# Mutating a minibinder against a BrnT family toxin

The target is a BrnT family toxin from Verrucomicrobiales.

Target sequence: MEFDWLDASFDLSNITPKEIEESFEDPFAVRLLPDGEYAENNTRFFCLGRSVSNRSIFSLFWTDGKLYRVIVSREMTEEEQGLYERLKAQAV

Starting binder sequence: SKEAVKRIADYIKEGAKAFEKGDYKKSREKLKKAQKEVAKEFGIDSKNNLFKMLINAIGLTEVIEKNPKSEDVKADKNQLKYIYSKLLKQ

Folding the sequences together gives this model.
């Protein structure tokens, strides 16, 4: 998994690139991947993952399968956190 | 229940109308209401894909609102339009 931070268009001082990358590597990360019916080069996907320090992060991103470009990251909402926890519990 | 499904559909329709008028904040507010109803009335297990579509749509409203001059904004709007079309076909 390789990230392109060169032209990041959002504030990285609160949630850092390292924390975001850690959240994508979370084994329990919840992702929405492309719908095979709708695919464009600019299609946005999301990742709900936790950093090593257990920060709960939502990221909207684009990928071509090799390179990842994060469009925005923020802390999960209550509803997003709920989805993450429920799917994690089901993975047992 | 049939009434919960109606409320969810109505919130989605209201969000879609706001989106067509360029009111992305209102669109996001309606999507969040729909999402809360889905979680409350059905749980997430049986409506996993619906819940994920709502998360993606909410994120798109945030990006579009905050980056109206981005080169990607047209594609982001097209994706949101597509997601709304899927949500309305439930």
């Amino acid at each position: 998994m390789e990230f392109d931070w060169l032209d990041a268009s959002f504030d990285l001082s609160n949630i850092t690139p390292k924390e975001i990358e850690e959240s994508f590597e979370d084994p329990f990360a919840v992702r929405l991947l492309p719908d095979g019916e709708y695919a464009e080069n600019n299609t946005r996907f999301f990742c709900l993952g936790r950093s090593v320090s257990n920060r709960s992060i939502f990221s909207l991103f684009w990928t071509d399968g090799k390179l990842y470009r994060v469009i925005v990251s923020r802390e999960m909402t209550e509803e997003e956190q709920g989805l993450y926890e429920r799917l994690k519990a089901q993975a047992v | 229940s049939k009434e919960a499904v109606k409320r969810i559909a109505d919130y989605i329709k209201e969000g879609a109308k706001a989106f067509e008028k360029g009111d992305y904040k209102k669109s996001r507010e309606k999507l969040k209401k729909a999402q809360k109803e889905v979680a409350k009335e059905f749980g997430i297990d049986s409506k996993n894909n619906l819940f994920k579509m709502l998360i993606n749509a909410i994120g798109l409203t945030e990006v579009i609102e905050k980056n109206p001059k981005s080169e990607d904004v047209k594609a982001d709007k097209n994706q949101l339009k597509y997601i709304y079309s899927k949500l309305l076909k439930q």

Every structure here is computed, and every statement about binding is inferred from those models rather than measured.

## Helix 3 and the loop before it

What does the binder mutation G59R do to predicted binding?

A steep decline from the starting design, our initial baseline. G59, in helix 3, only grazes the target's F58 and L60, and with arginine there the model finds no reliable placement for the binder. Glycine lets a helix lie very close to its partner, so a long, charged side chain probably has no room.

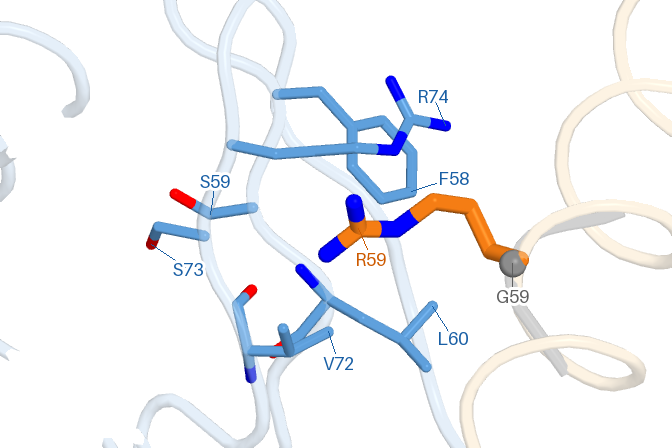
G59R, with the candidate laid onto the earlier pose near target F58, L60, V72 and R74; the old side chain is gray, the new one orange and the target's residues blue. These views use one predicted model apiece and draw its polar contacts as dashes; a bond that most other predictions lack is treated as absent in the text.

Would you call the candidate with D45E and N56P a gain or a loss for predicted binding?

Seemingly a large loss. In the baseline, the binder's loop residue D45 hydrogen bonds to target Q90, while N56 in helix 3 rests on target L32 and F46 and hydrogen bonds to the backbone of R44. The candidate has no dependable pose. Proline tends to break helices and is the likelier culprit, but the mutations are not tested apart.

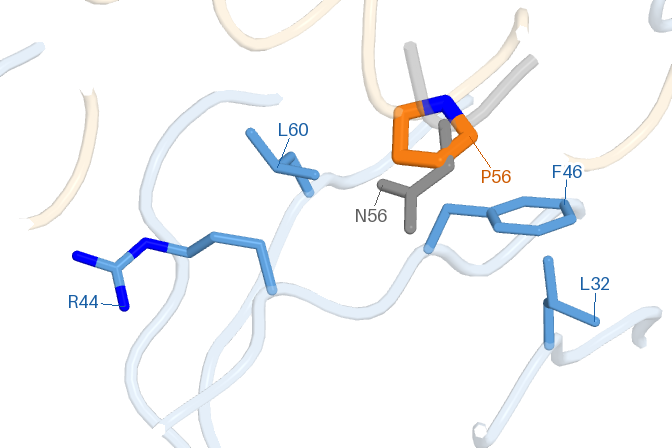
N56P beside target L32, R44, F46 and L60.

True or false: the M53H candidate and the baseline are predicted to bind about equally?

False; the candidate is predicted to bind better. M53, in helix 3, has no lasting contact with the target, whereas histidine packs against Y38 in a target loop. The binder's Q79 also gains packing and a hydrogen bond with target N42, plus a hydrogen bond to the T43 backbone, though binder Y82 loses its hydrogen bond to E37. A compact ring against the tyrosine may help settle this loop against the binder. M53H joins the baseline.

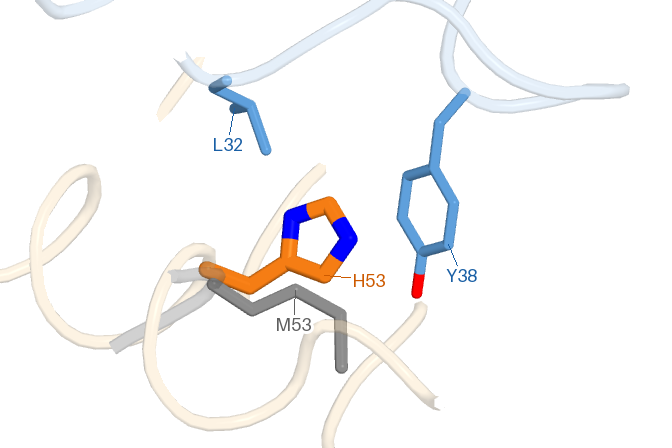
M53H beside target L32 and Y38.

How would you sum up the predicted effect of I55M on binding?

A large decline. In helix 3, I55 sits against target F46, F58 and E80. Methionine keeps F46 and E80 but trades F58 for L48 and L83. Meanwhile the binder's Q35 and F51 come away from target E79, and its N56 from L32. The longer, more flexible side chain may seat the helix less well than a compact, branched one.

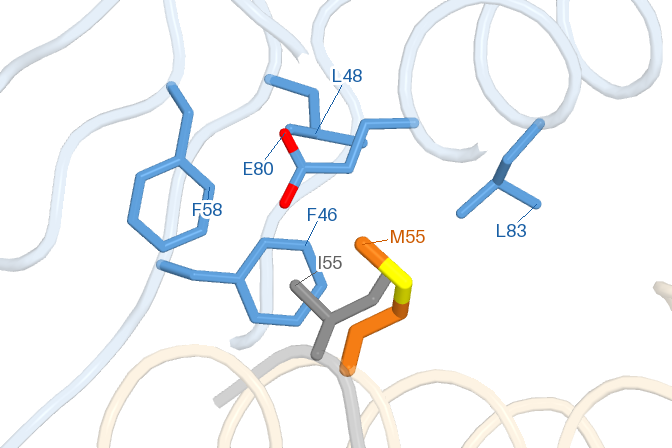
I55M among target F46, L48, F58, E80 and L83.

In your view, does F51K come out as a gain or a loss in modelled binding?

A loss, it seems. F51, in helix 3, packs on target E79 and L83. Lysine still reaches L83 but brings a positive charge close to target R86, and the binder's I44 loses its own contact with L83. Charge repulsion and the removal of a broad hydrophobic ring are both plausible causes.

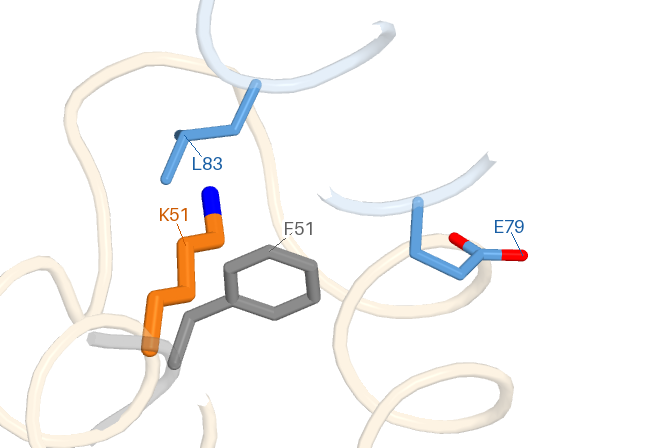
F51K beside target E79 and L83.

## Helices 3 and 4 along the target's strands and loops

Suppose someone claims that N56A with D76Q leaves predicted binding about where it is. True or false?

False; this candidate binds better in the model. Alanine at binder position 56 gives up asparagine's packing and backbone hydrogen bond, and only brushes target L32, R44, F46 and L60. In helix 4, D76 packs on target R44 and forms a salt bridge with it, while glutamine makes no stable contact. The binder's I44 gains target L87 and its A75 gains R44, but Q35 and F51 leave target E79, and I55 leaves F58.

These contacts do not readily explain the gain. Alanine favors helices and may spare the cost of burying a polar group, but neither mutation can be credited alone. Both join M53H in the baseline.

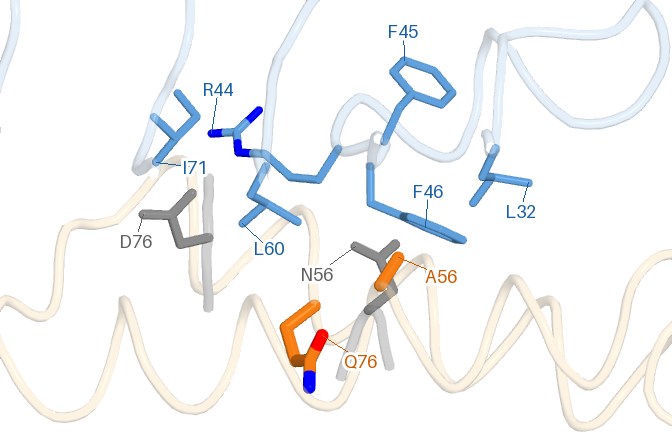
N56A and D76Q, with target L32, R44, F46, L60 and I71.

Put briefly, what change in binding is expected from I55V?

Essentially none. Valine packs on target F46 just as the baseline's isoleucine does, and the binder's E62 picks up packing against target R74. Both side chains are hydrophobic and branch close to the backbone, which may be what suits this spot. The baseline keeps I55.

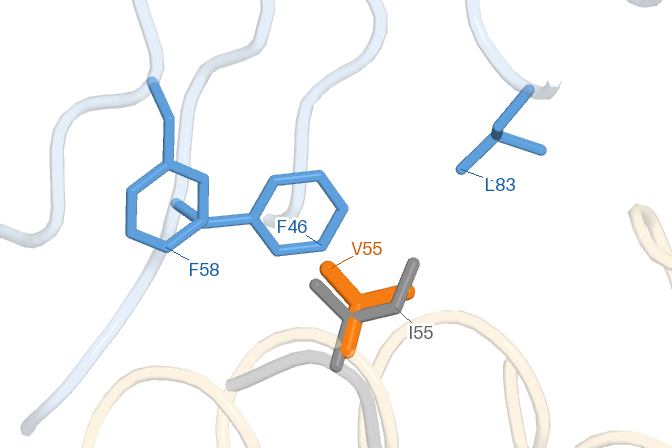
I55V near target F46, F58 and L83.

## Helix 4 and the loop leading into it

Is the pair K69G and K89E a gain or a loss for predicted binding?

Apparently a heavy loss. The binder's K69, in the loop, just skims target S9, and K89 in helix 4 has no persistent target contact, yet the candidate cannot be placed with confidence. Such faint contacts do not account for the result. Glycine could loosen the loop, or the lost positive charge could matter, and the pair leaves this unresolved.

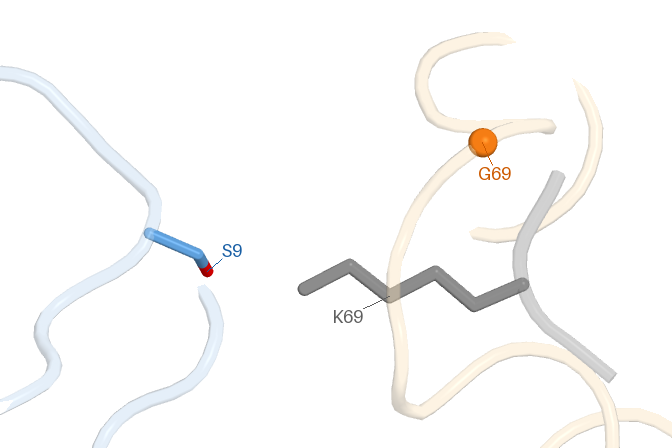
K69G near target S9, with the candidate laid onto the earlier pose.

The D72N candidate is expected to bind about as well as the baseline: true or false?

False; it is predicted to bind far worse. The binder's D72, in helix 4, forms a salt bridge with target R44, and with asparagine no convincing pose emerges. Asparagine is nearly the same size as aspartate but neutral, which points to the charge as the important feature. With D76 already replaced, the pairing with R44 may depend heavily on D72.

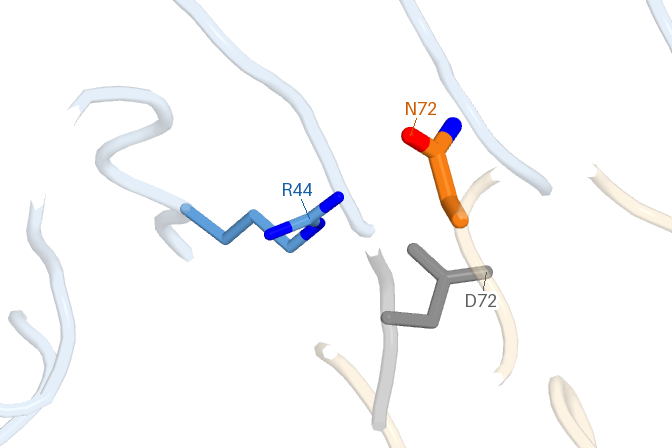
D72N beside target R44.

What is the short verdict on Y82E for computed binding?

A sharp decline. The binder's Y82, in helix 4, lies against target Y38, and glutamate holds no lasting contact. Binder Q35 regains target E79 and I55 regains F58 and E80, but I44 loses L87, A75 loses R44, and the binder's L60 parts from the target's L60. Losing ring-on-ring packing probably hurts, and a negative charge may be unwelcome near target E37.

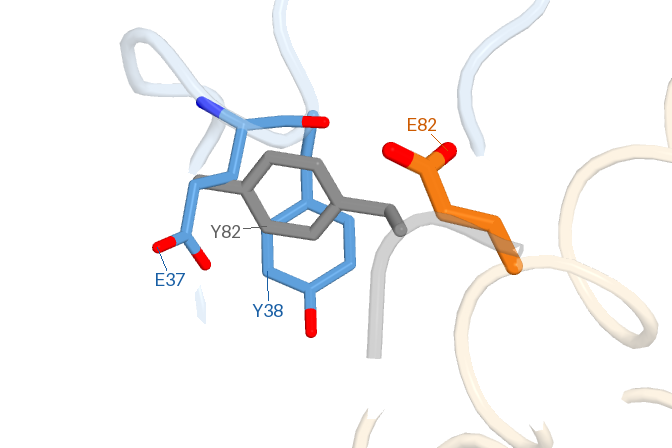
Y82E near target E37 and Y38.

Would you count K69R as a gain or a loss for predicted binding?

Seemingly neither; it is a wash. Arginine in this binder loop grazes target S9 as lysine does, and the binder's D45 picks up a contact with target L87. Exchanging one long, positive side chain for another at the rim appears to matter little. K69 stays in the baseline.

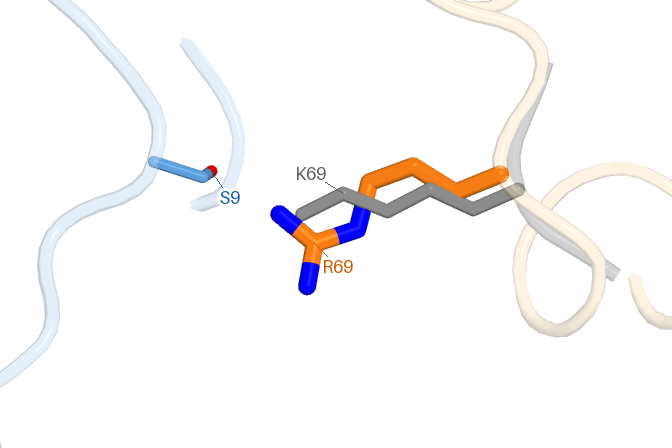
K69R near target S9.

## Helix 3 and its neighbors across the binding face

True or false: combining I55A and D72W gives about the same predicted binding as the baseline?

False; the prediction is far worse. The baseline's I55 packs on target F46 and its D72 pairs with R44, while the candidate has no trustworthy pose. Alanine may be too short to cover F46, and tryptophan is bulky and uncharged. The earlier D72N result suggests that losing the charge could be enough, so the cost of I55A itself is unknown.

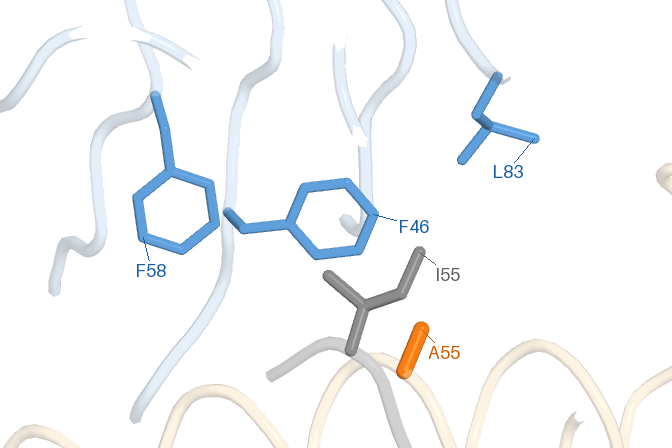
I55A near target F46, F58 and L83, with the candidate laid onto the earlier pose.

In a word or two, how does predicted binding respond to V63L with K69W?

Severe decline. The binder's V63, in helix 3, packs on the target strand residues I71 and V72, and K69 lightly touches S9. With both mutated, the model settles on no clear binding position. Leucine might crowd the strand, or tryptophan might disturb the binder's loop; the blame cannot be divided.

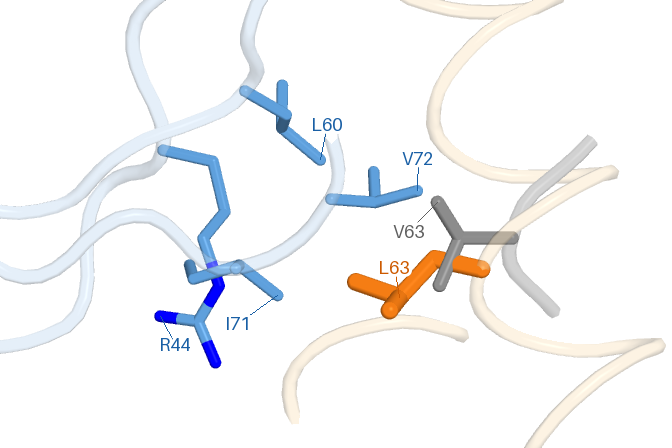
V63L among target R44, L60, I71 and V72.

Gain or loss: what would you expect for binding from F51Y together with A56D?

By the prediction, a major loss. In helix 3, F51 rests on target L83, and A56 sits just within reach of L32, R44, F46 and L60. The candidate yields no credible pose. Aspartate would put a charge into largely hydrophobic surroundings, which seems more disruptive than tyrosine's added hydroxyl, though neither mutation is tested alone.

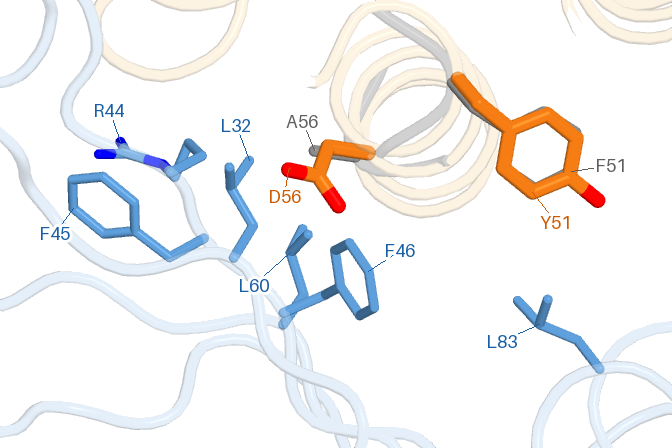
A56D and F51Y near target L32, R44, F46, L60 and L83, with the candidate laid onto the earlier pose.

Is it true that the binder mutation L60F leaves modelled binding about equal to the baseline's?

No; the candidate is predicted to bind worse. The binder's L60, in helix 3, packs on the target's R44 and L60. Phenylalanine keeps these and adds target I71, but the binder's I44 loses its contact with R86. The larger ring may nudge the helix out of its preferred position, so touching more of the target need not mean fitting better.

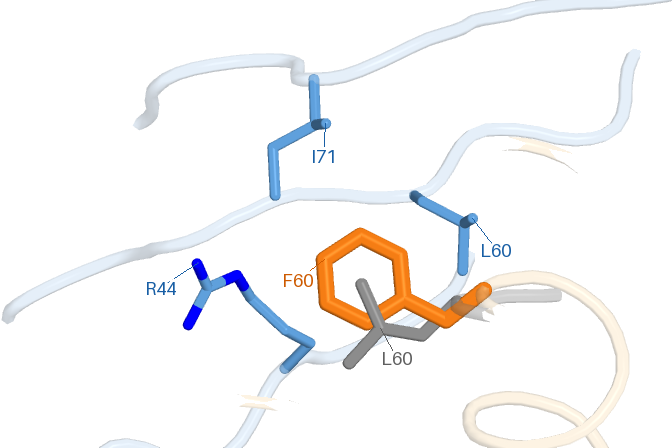
L60F beside the target's R44, L60 and I71.

How would you briefly describe the predicted binding consequence of H53Y?

A large decline. In helix 3, H53 packs on target L32 and Y38. Tyrosine instead hydrogen bonds to target D35, and the pose shifts. The binder's Q35 and F51 meet target E79 and its I44 trades L87 for G82, while K52 and I55 both lose F46. The longer ring probably does not fit where histidine does, and the new hydrogen bond appears not to compensate.

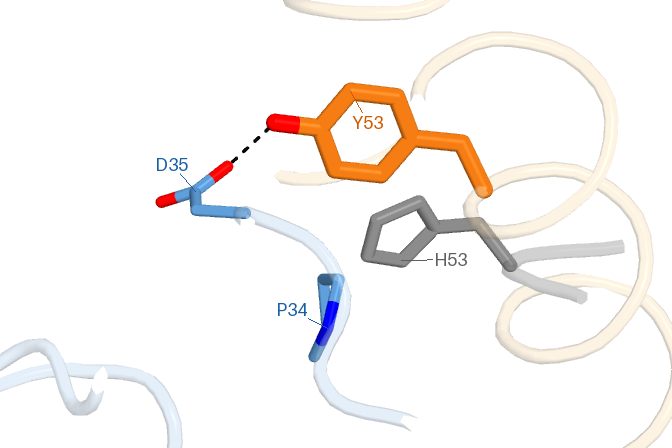
H53Y near target P34 and D35, with the old binder laid onto the new pose.

## The interface as a whole

The best design carries M53H, N56A and D76Q. It is predicted to bind far better than the starting design, and its interface is modelled with confidence.

Final binder sequence: SKEAVKRIADYIKEGAKAFEKGDYKKSREKLKKAQKEVAKEFGIDSKNNLFKHLIAAIGLTEVIEKNPKSEDVKAQKNQLKYIYSKLLKQ

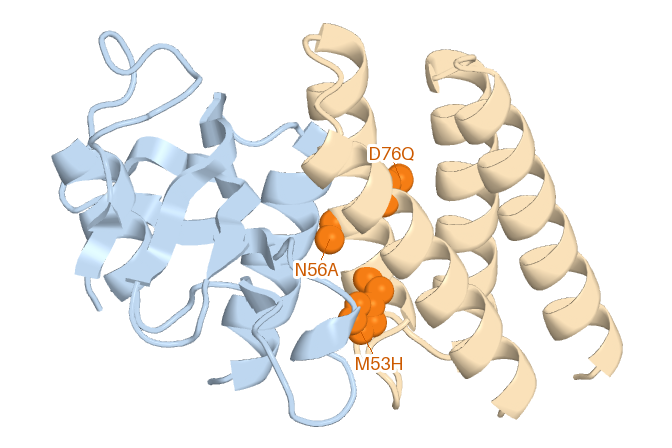
The whole final complex, with the target pale blue, the binder pale orange and the side chains that differ from the start as orange spheres.

Against the target's strands, the predictions favor a closely fitted helix 3: glycine at binder position 59, isoleucine or valine at 55 against F46, and leucine at 60 against the target's R44 and L60. Alanine at 56 is favored together with glutamine at 76, and phenylalanine at 51 suits target L83.

Along the target's loop, they favor histidine at binder position 53 and tyrosine at 82, both against Y38, and a negative charge at 72 for R44. Position 69 accepts lysine or arginine.

Other binder residues support the modelled interface without being tested individually. I44 packs on target L83, R86 and L87, K52 on L32 and F46, V63 on I71 and V72, and A75 on R44. Q79 hydrogen bonds to target Y38 and N42, while E62 and K86 form salt bridges with target R74 and E37, respectively.

The predictions argue against longer or bulkier replacements at binder positions 53, 55, 59 and 60, a positive charge at 51, a negative charge at 82, and neutralizing D72. Proline and aspartate at 56 are also suspect, although each appears only alongside another mutation.